# Mutating a minibinder against a DNA polymerase V subunit

The starting design is an 80-residue minibinder that lays a short strand alongside a strand of its target, the autoproteolytic subunit of bacterial translesion error-prone DNA polymerase V.

Target sequence: MIPAGIGRVPAGFPSPSQDYSDTKIDLTQMLIRDELSTFIVRVSGDSMEGAGIYDGDELIVDRSINPRDGHVVVAVVDGEMTVKRLRMTSSGVVLQAENAEYPDVEVAELSDLMVWGVATTCLHHL

Starting binder: SLEERAAEVLARLEEEPSPEGSPEGLRIIPVAALLGARTADPENAEEKRRRLAESLDIFSPETRDLYLEYFDLNVRIAEQ

Structure prediction before any mutation:
């Protein structure tokens, strides 16, 4: 819980100048659109480090979001769940790791791919 | 008590393994389970329960039933 009263803050955060001296910031309201379709997924491994997603981070994943080009997704590949960047091009659909040491996964169409959910937020632990 | 039963169910869920097919150890936790009473609004409980059950299809039937029991217990607690 973040106390109110911090000086100037970025857009999207409560402002002390709005007369809310003891106002609590509700992170659930800010981060979770639909609690029933949303999951916390703890990442293991280093395949997404280029996107700022590290081993031990948690992803907020929403199963109600329609996957689109550029989304980070949790997908099922060869019976295994994995976290990748979704790329949709005229030549097909690619699941891209954000780490050059990992190969891309190519499919012909999005409908051939089991996208389980779309990651919207990464909670990075320092 | 209802609170004691809910705590027992939650402890069981914390012991459950991640869904099959996750060799890199992805751990998947429904937000509804973390938010408990906030999610378990009695006024909309039947509809929320159906939606929750549908969203839990990646879990085993046993684990899904535990999450639903936890939801139901939290609805009953909220009705007190």
């Amino acid at each position: 819980m973040i106390p109110a009263g911090i000086g100037r803050v970025p857009a999207g955060f409560p402002s002390p100048s709005q007369d809310y001296s003891d106002t609590k910031i509700d992170l659930t309201q800010m981060l979770i659109r639909d609690e029933l379709s949303t999951f916390i997924v703890r990442v293991s491994g280093d395949s997404m480090e280029g996107a700022g997603i590290y081993d031990g981070d948690e992803l907020i994943v929403d199963r109600s979001i329609n996957p689109r080009d550029g989304h980070v997704v949790v997908a099922v590949v060869d019976g295994e769940m994995t976290v990748k960047r979704l790329r949709m091009t005229s030549s097909g659909v690619v699941l891209q790791a954000e780490n050059a040491e990992y190969p891309d996964v190519e499919v012909a169409e999005l409908s051939d791919l089991m996208v389980w959910g779309v990651a919207t937020t990464c909670l990075h632990h320092l | 008590s209802l609170e004691e039963r809910a705590a027992e169910v939650l402890a069981r869920l914390e012991e459950e393994p991640s869904p099959e097919g996750s060799p890199e150890g992805l751990r998947i936790i429904p937000v509804a389970a973390l938010l408990g009473a906030r999610t378990a609004d009695p006024e909309n409980a039947e509809e929320k329960r159906r939606r929750l059950a549908e969203s839990l299809d990646i879990f085993s039937p046993e684990t899904r039933d535990l999450y639903l029991e936890y939801f139901d217990l939290n609805v009953r607690i909220a009705e007190q």

Below, target residues are labelled as such, and all others belong to the binder. The backbones of Arg27, Ile29 and Val31 hydrogen-bond to those of target Arg42, Ile40 and Thr38. Ile28 and Ile58 rest against target Met81 and Trp116, while the binder's third helix lies over the target loop around Leu36.

Every structure and outcome here is a computed prediction, not a laboratory measurement. Each mutant is built on and compared with the baseline, the best design so far.

## R38H

Problem: Arg38, in a loop, forms salt bridges with target Asp26 and Glu35 and touches target Thr28. Claim: the R38H mutant and the baseline bind about equally. True or false?

Solution: True, they are predicted to bind about equally, and the baseline stands. His38 makes no lasting contact. Nearby contacts shift, with Lys48 gaining a salt bridge to target Glu35 and Ala32 meeting target Glu35 and Leu36, which may offset the losses.

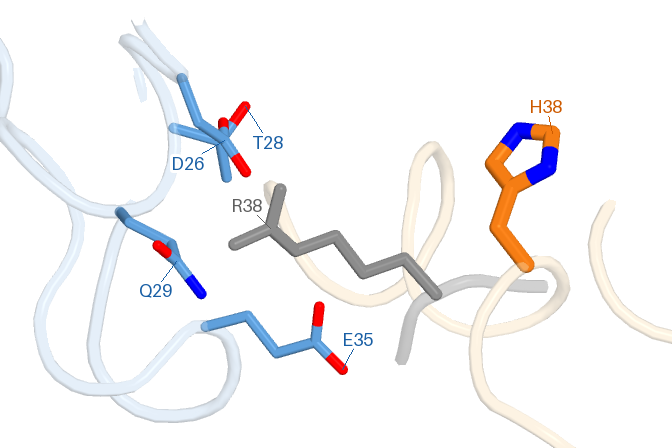
R38H near target Asp26, Thr28, Gln29 and Glu35, with the old side chain gray, the new one orange and target residues blue. The close-ups each come from a single predicted structure, whose polar contacts are dashed; some don't hold up in repeat predictions, and the text doesn't count them.

## S55L

Problem: Ser55, in the third helix, hydrogen-bonds to the backbone of target Leu36, touches target Phe39 and bonds through its own backbone to target Arg63. Is the S55L mutant a poorer binder than the baseline?

Solution: Yes, it is predicted to be poorer, so Ser55 stays. The mutant cannot be placed reliably on the target. Leucine's side chain cannot hydrogen-bond, so it probably leaves the target's backbone without a partner here.

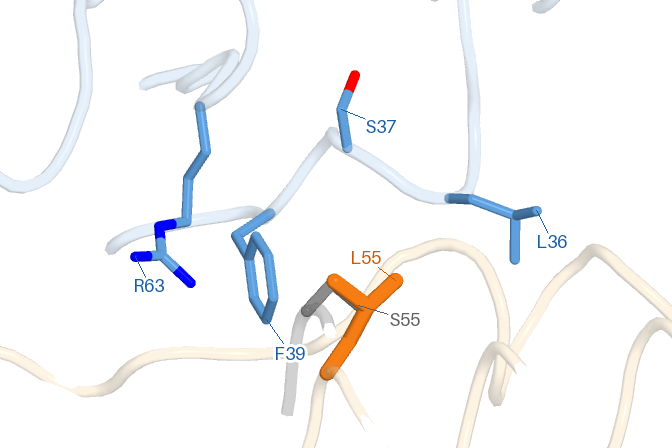
S55L beside target Leu36, Ser37, Phe39 and Arg63.

## V31R

Problem: Val31, in the second helix, nestles among target Ile32, Glu35, Thr38, Phe39 and Ile40. Is there any binding penalty from V31R?

Solution: Yes, a penalty is predicted, and the mutation is dropped. No dependable bound arrangement emerges. A long, charged side chain probably fits badly in this largely hydrophobic site.

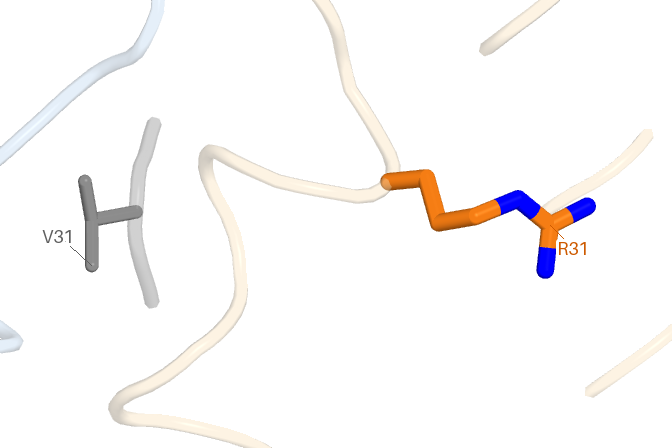
V31R, with the old binder laid onto the new pose and no target residue near enough to draw.

## S55N

Problem: Ser55 still contacts target Leu36, Phe39 and Arg63. If S55N is the only difference from the baseline, does binding remain the same?

Solution: No, predicted binding increases, and S55N enters the baseline. Asn55 keeps serine's contacts and also reaches target Ser37. Elsewhere, Leu56 meets target Phe39 and Thr39 leans on target Glu35. Asparagine is close to leucine in size, so their opposite outcomes suggest that extra bulk helps here when the side chain can still hydrogen-bond.

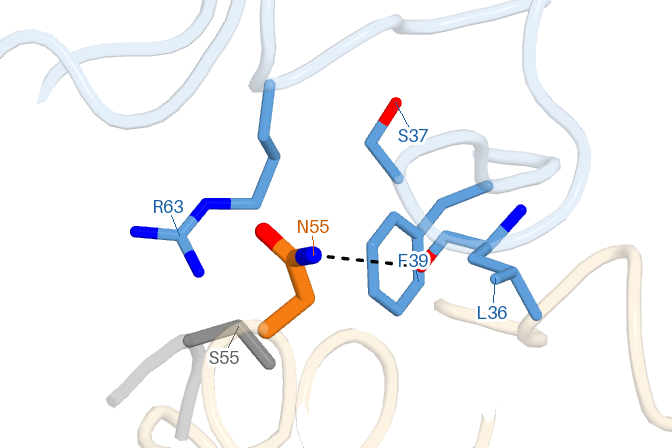
S55N beside target Leu36, Ser37, Phe39 and Arg63.

## I28V

Problem: Ile28, on the strand, presses against target Phe39, Val41, Met81 and Trp116. Claim: the I28V mutant is a better binder than the baseline. Agree or disagree?

Solution: Disagree; modelled binding is about equal, and Ile28 is retained. Valine reaches the same target residues, although Thr39 no longer leans on target Glu35. The hydrophobic patch appears to accept a branched side chain one carbon smaller.

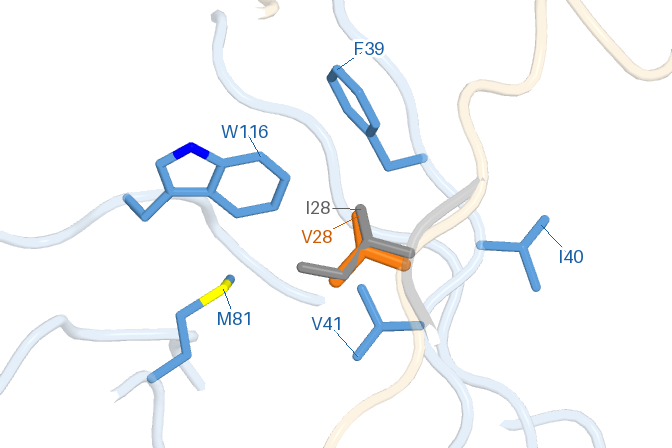
I28V among target Phe39, Ile40, Val41, Met81 and Trp116.

## R27Q

Problem: Arg27, on the strand, pairs backbone to backbone with target Arg42. If we introduce R27Q, should we expect the binder to improve?

Solution: No, expect no meaningful change, so the baseline stands. Gln27 keeps the pairing, and Glu24 gains a backbone hydrogen bond to target Ser44. A contact made through the main chain probably depends little on which of these side chains is attached.

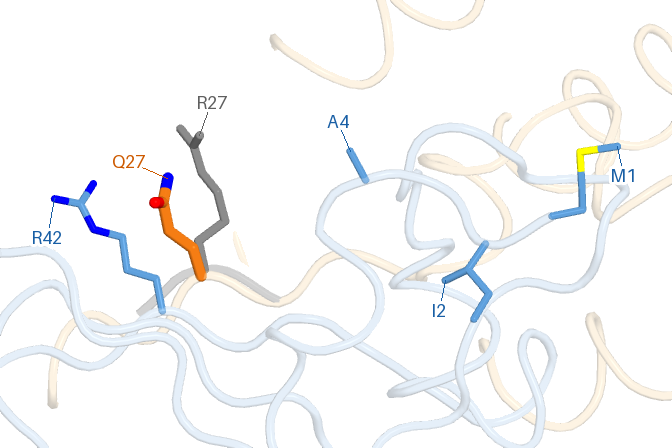
R27Q near target Met1, Ile2, Ala4 and Arg42.

## A37I/L52Y

Problem: Ala37, in a loop, has no stable target contact, and Leu52, in the third helix, only grazes target Leu36. Claim: the A37I/L52Y mutant and the baseline bind about equally. True or false?

Solution: False; the mutant is predicted to bind far better, and both mutations are carried forward. Tyr52 settles against target Leu36, while Ile37 still has no regular partner. Ala32 gains packing and a backbone hydrogen bond with target Glu35, and Leu34 meets target Ile40.

The broad aromatic ring may cover target Leu36 better, and isoleucine may restrict the loop's shape. Because they arrive together, neither mutation can take the credit alone.

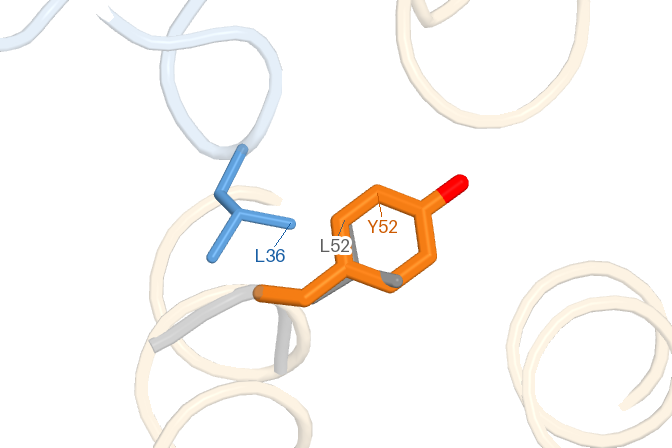
L52Y beside target Leu36.

## Y52F

Problem: Tyr52 lies against target Leu36, and Y52F removes only its hydroxyl. Is this mutant a poorer binder than the baseline?

Solution: No, it is predicted to be equivalent, and Tyr52 stays. Phe52 still covers target Leu36, suggesting that the ring suffices for this contact. Arg38 loses its salt bridge to target Asp26, and Asn55 its backbone bond to target Arg63, at no evident cost.

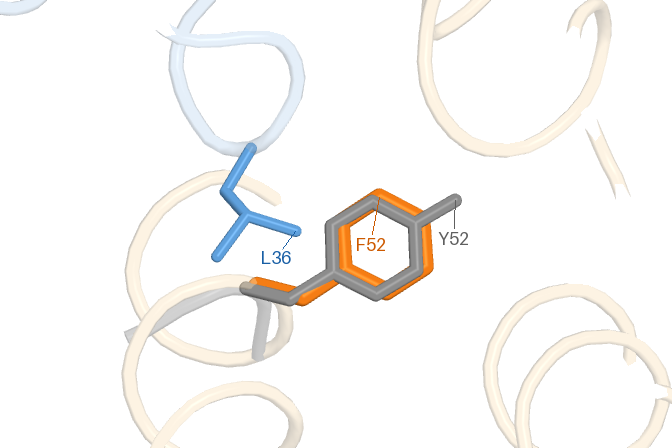
Y52F beside target Leu36.

## V31L/R51Y

Problem: Val31 fills the site lined by target Ile32, Phe39 and Ile40. Arg51, in the third helix, forms a salt bridge with target Asp34 and touches target Leu36. Is there any binding penalty from V31L/R51Y?

Solution: None is predicted, and no bonus either, so neither mutation is kept. Leu31 holds the backbone bond to target Thr38 but loses target Phe39. Tyr51 hydrogen-bonds to target Asp34 and lies against target Asp34, Leu36 and Ser37. Ala32 parts from target Glu35, and Leu35 from target Thr28. Both mutations may be neutral, or their effects may cancel.

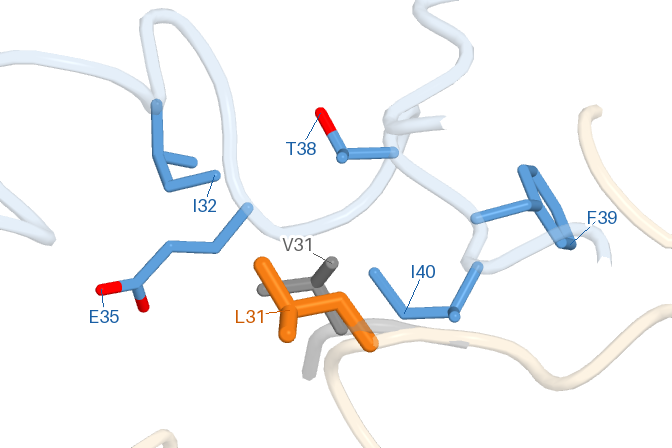
V31L among target Ile32, Glu35, Thr38, Phe39 and Ile40.

## I29R/V31L

Problem: Ile29, on the strand, pairs with the backbone of target Ile40, and Val31 occupies its hydrophobic site. If I29R/V31L is the only difference from the baseline, does binding remain the same?

Solution: Yes, computed binding stays about the same, and the baseline is unchanged. Arg29 keeps the pairing and adds a salt bridge to target Glu58, while Leu26 reaches target Val83. Leu31 again misses target Phe39, and Ala32 and Leu35 lose the same contacts as before. That repetition suggests the larger leucine nudges the second helix.

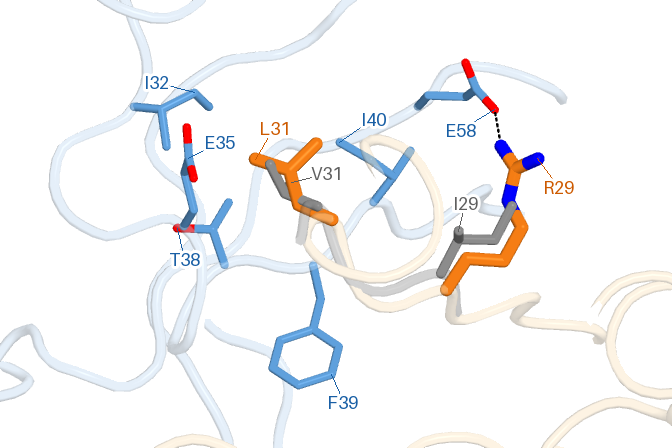
I29R/V31L with target Ile32, Glu35, Thr38, Phe39, Ile40 and Glu58.

## E24R

Problem: Glu24, in the loop before the strand, only brushes target Ser44. Claim: the E24R mutant is a better binder than the baseline. Agree or disagree?

Solution: Disagree; predicted binding is about equal, and Glu24 remains. Arg24 makes similarly faint contact with target Ser44, so the sign of the charge seems unimportant here.

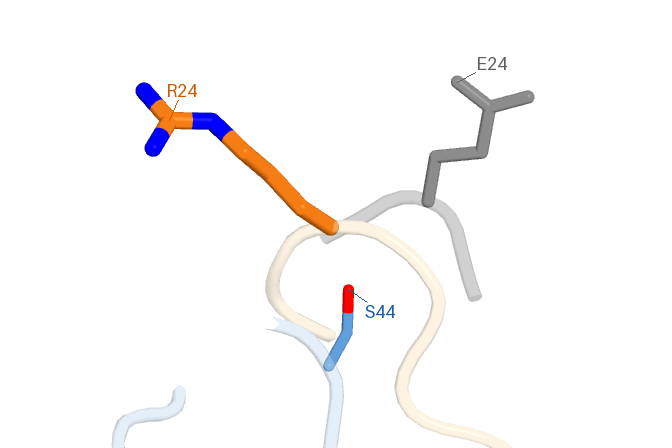
E24R near target Ser44.

## E54D

Problem: Glu54, in the third helix, has only marginal contact with target Arg63. If we introduce E54D, should we expect an improvement?

Solution: No, expect no real change, and the baseline holds. Asp54 is likewise at the fringe of target Arg63. Shortening a peripheral side chain while keeping its charge probably disturbs little.

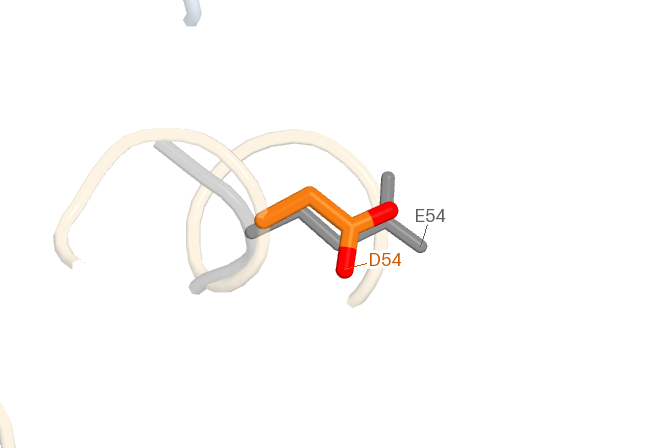
E54D, with no target residue close enough to draw.

## I58Y

Problem: Ile58, in the loop after the third helix, rests on target Met81 and Trp116. Claim: the I58Y mutant and the baseline bind about equally. True or false?

Solution: True, according to the prediction, so Ile58 stays. Tyr58 keeps those partners and extends to target Val76 and Met114, while Asn55 loses a hydrogen bond to target Arg63. This surface seems to have room for a ring without rewarding it.

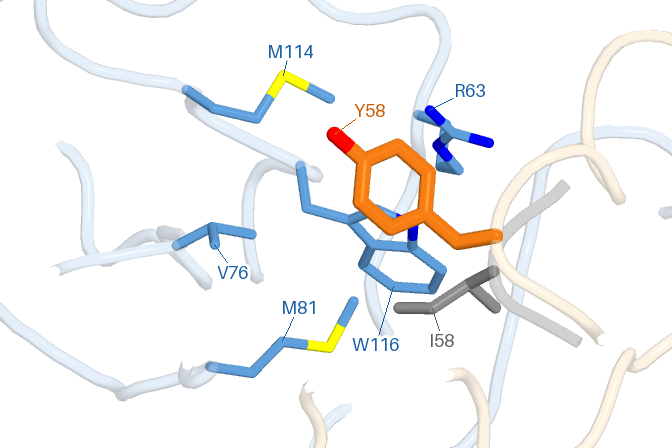
I58Y with target Arg63, Val76, Met81, Met114 and Trp116.

## L26M

Problem: Leu26, just before the strand, touches target Val41 and Met81. Is the L26M mutant a poorer binder than the baseline?

Solution: No, it is predicted to be better and becomes the baseline. Met26 keeps target Val41 but loses target Met81. Target Arg63 also loses its salt bridge with Asp57 and its bond to the Asn55 backbone. These contacts do not explain the gain, though an unbranched, flexible side chain may let the loop settle more comfortably.

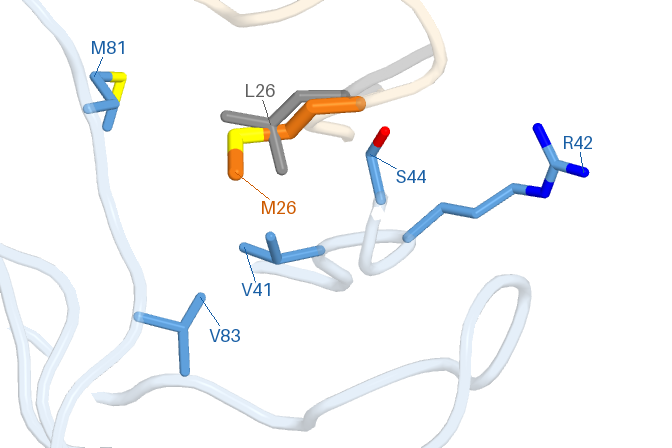
L26M with target Val41, Arg42, Ser44, Met81 and Val83.

## V31I/I58L

Problem: Val31 sits among target Ile32, Glu35, Thr38, Phe39 and Ile40, and Ile58 contacts target Met81 and Trp116. Is there any binding penalty from V31I/I58L?

Solution: The prediction shows neither penalty nor bonus, and the pair is set aside. Ile31 keeps valine's partners except target Glu35, and Leu58 adds target Met114. Met26 reaches target Met81 amid other shifts. Both sites appear to tolerate conservative hydrophobic swaps, at least in combination.

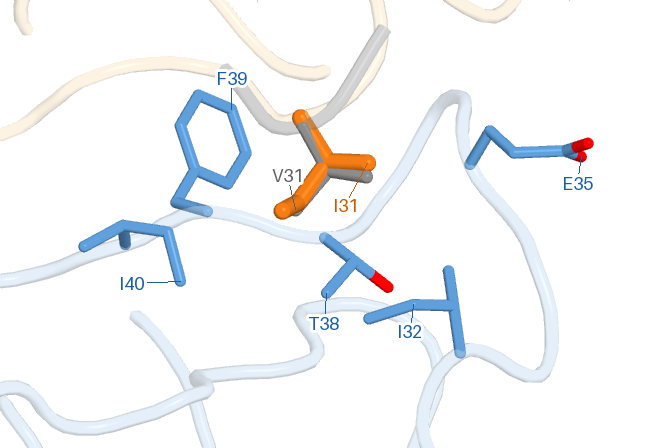
V31I among target Ile32, Glu35, Thr38, Phe39 and Ile40.

## E24L

Problem: In the current baseline, Glu24 makes a backbone hydrogen bond to target Ser44. If E24L is the only difference, does binding remain the same?

Solution: No, predicted binding decreases, so Glu24 is kept. Leu24 loses the hydrogen bond and merely skims target Ser44, although Asp57 regains its salt bridge with target Arg63. Since arginine is tolerated on an earlier baseline, the likelier cause is lost polarity, which may alter the loop, rather than lost negative charge.

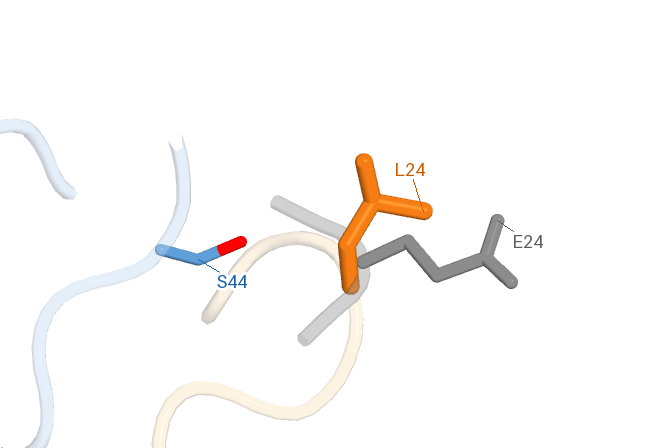
E24L near target Ser44.

## The resulting design and what the target wants

The best design overall carries L26M/A37I/L52Y/S55N. It is predicted to bind far better than the start, with a confidently modelled interface.

Final binder: SLEERAAEVLARLEEEPSPEGSPEGMRIIPVAALLGIRTADPENAEEKRRRYAENLDIFSPETRDLYLEYFDLNVRIAEQ

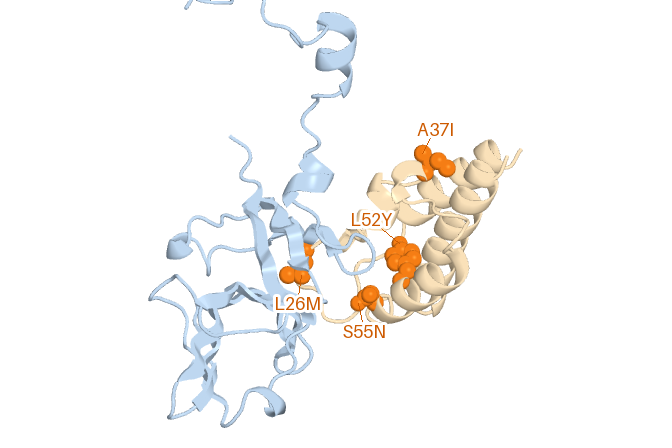
The whole final complex, with the target pale blue, the binder pale orange and side chains that differ from the start as orange spheres.

The predictions favor a binder whose residues 27 to 31 pair with the target strand from Thr38 to Arg42, with hydrophobic packing alongside. Positions 28 and 31 suit branched aliphatic side chains, position 58 accepts aliphatic or aromatic ones, and position 26 does better with methionine than leucine.

Over target Leu36, they favor a hydrogen-bonding side chain at 55, with asparagine the best of those tried. An aromatic ring at 52 together with isoleucine at 37 gives the largest predicted gain.

They disfavor arginine at 31 and leucine at the polar positions 24 and 55. Swaps at 27, 38 and 54 change little, and an added salt bridge or wider contact does not by itself promise stronger predicted binding.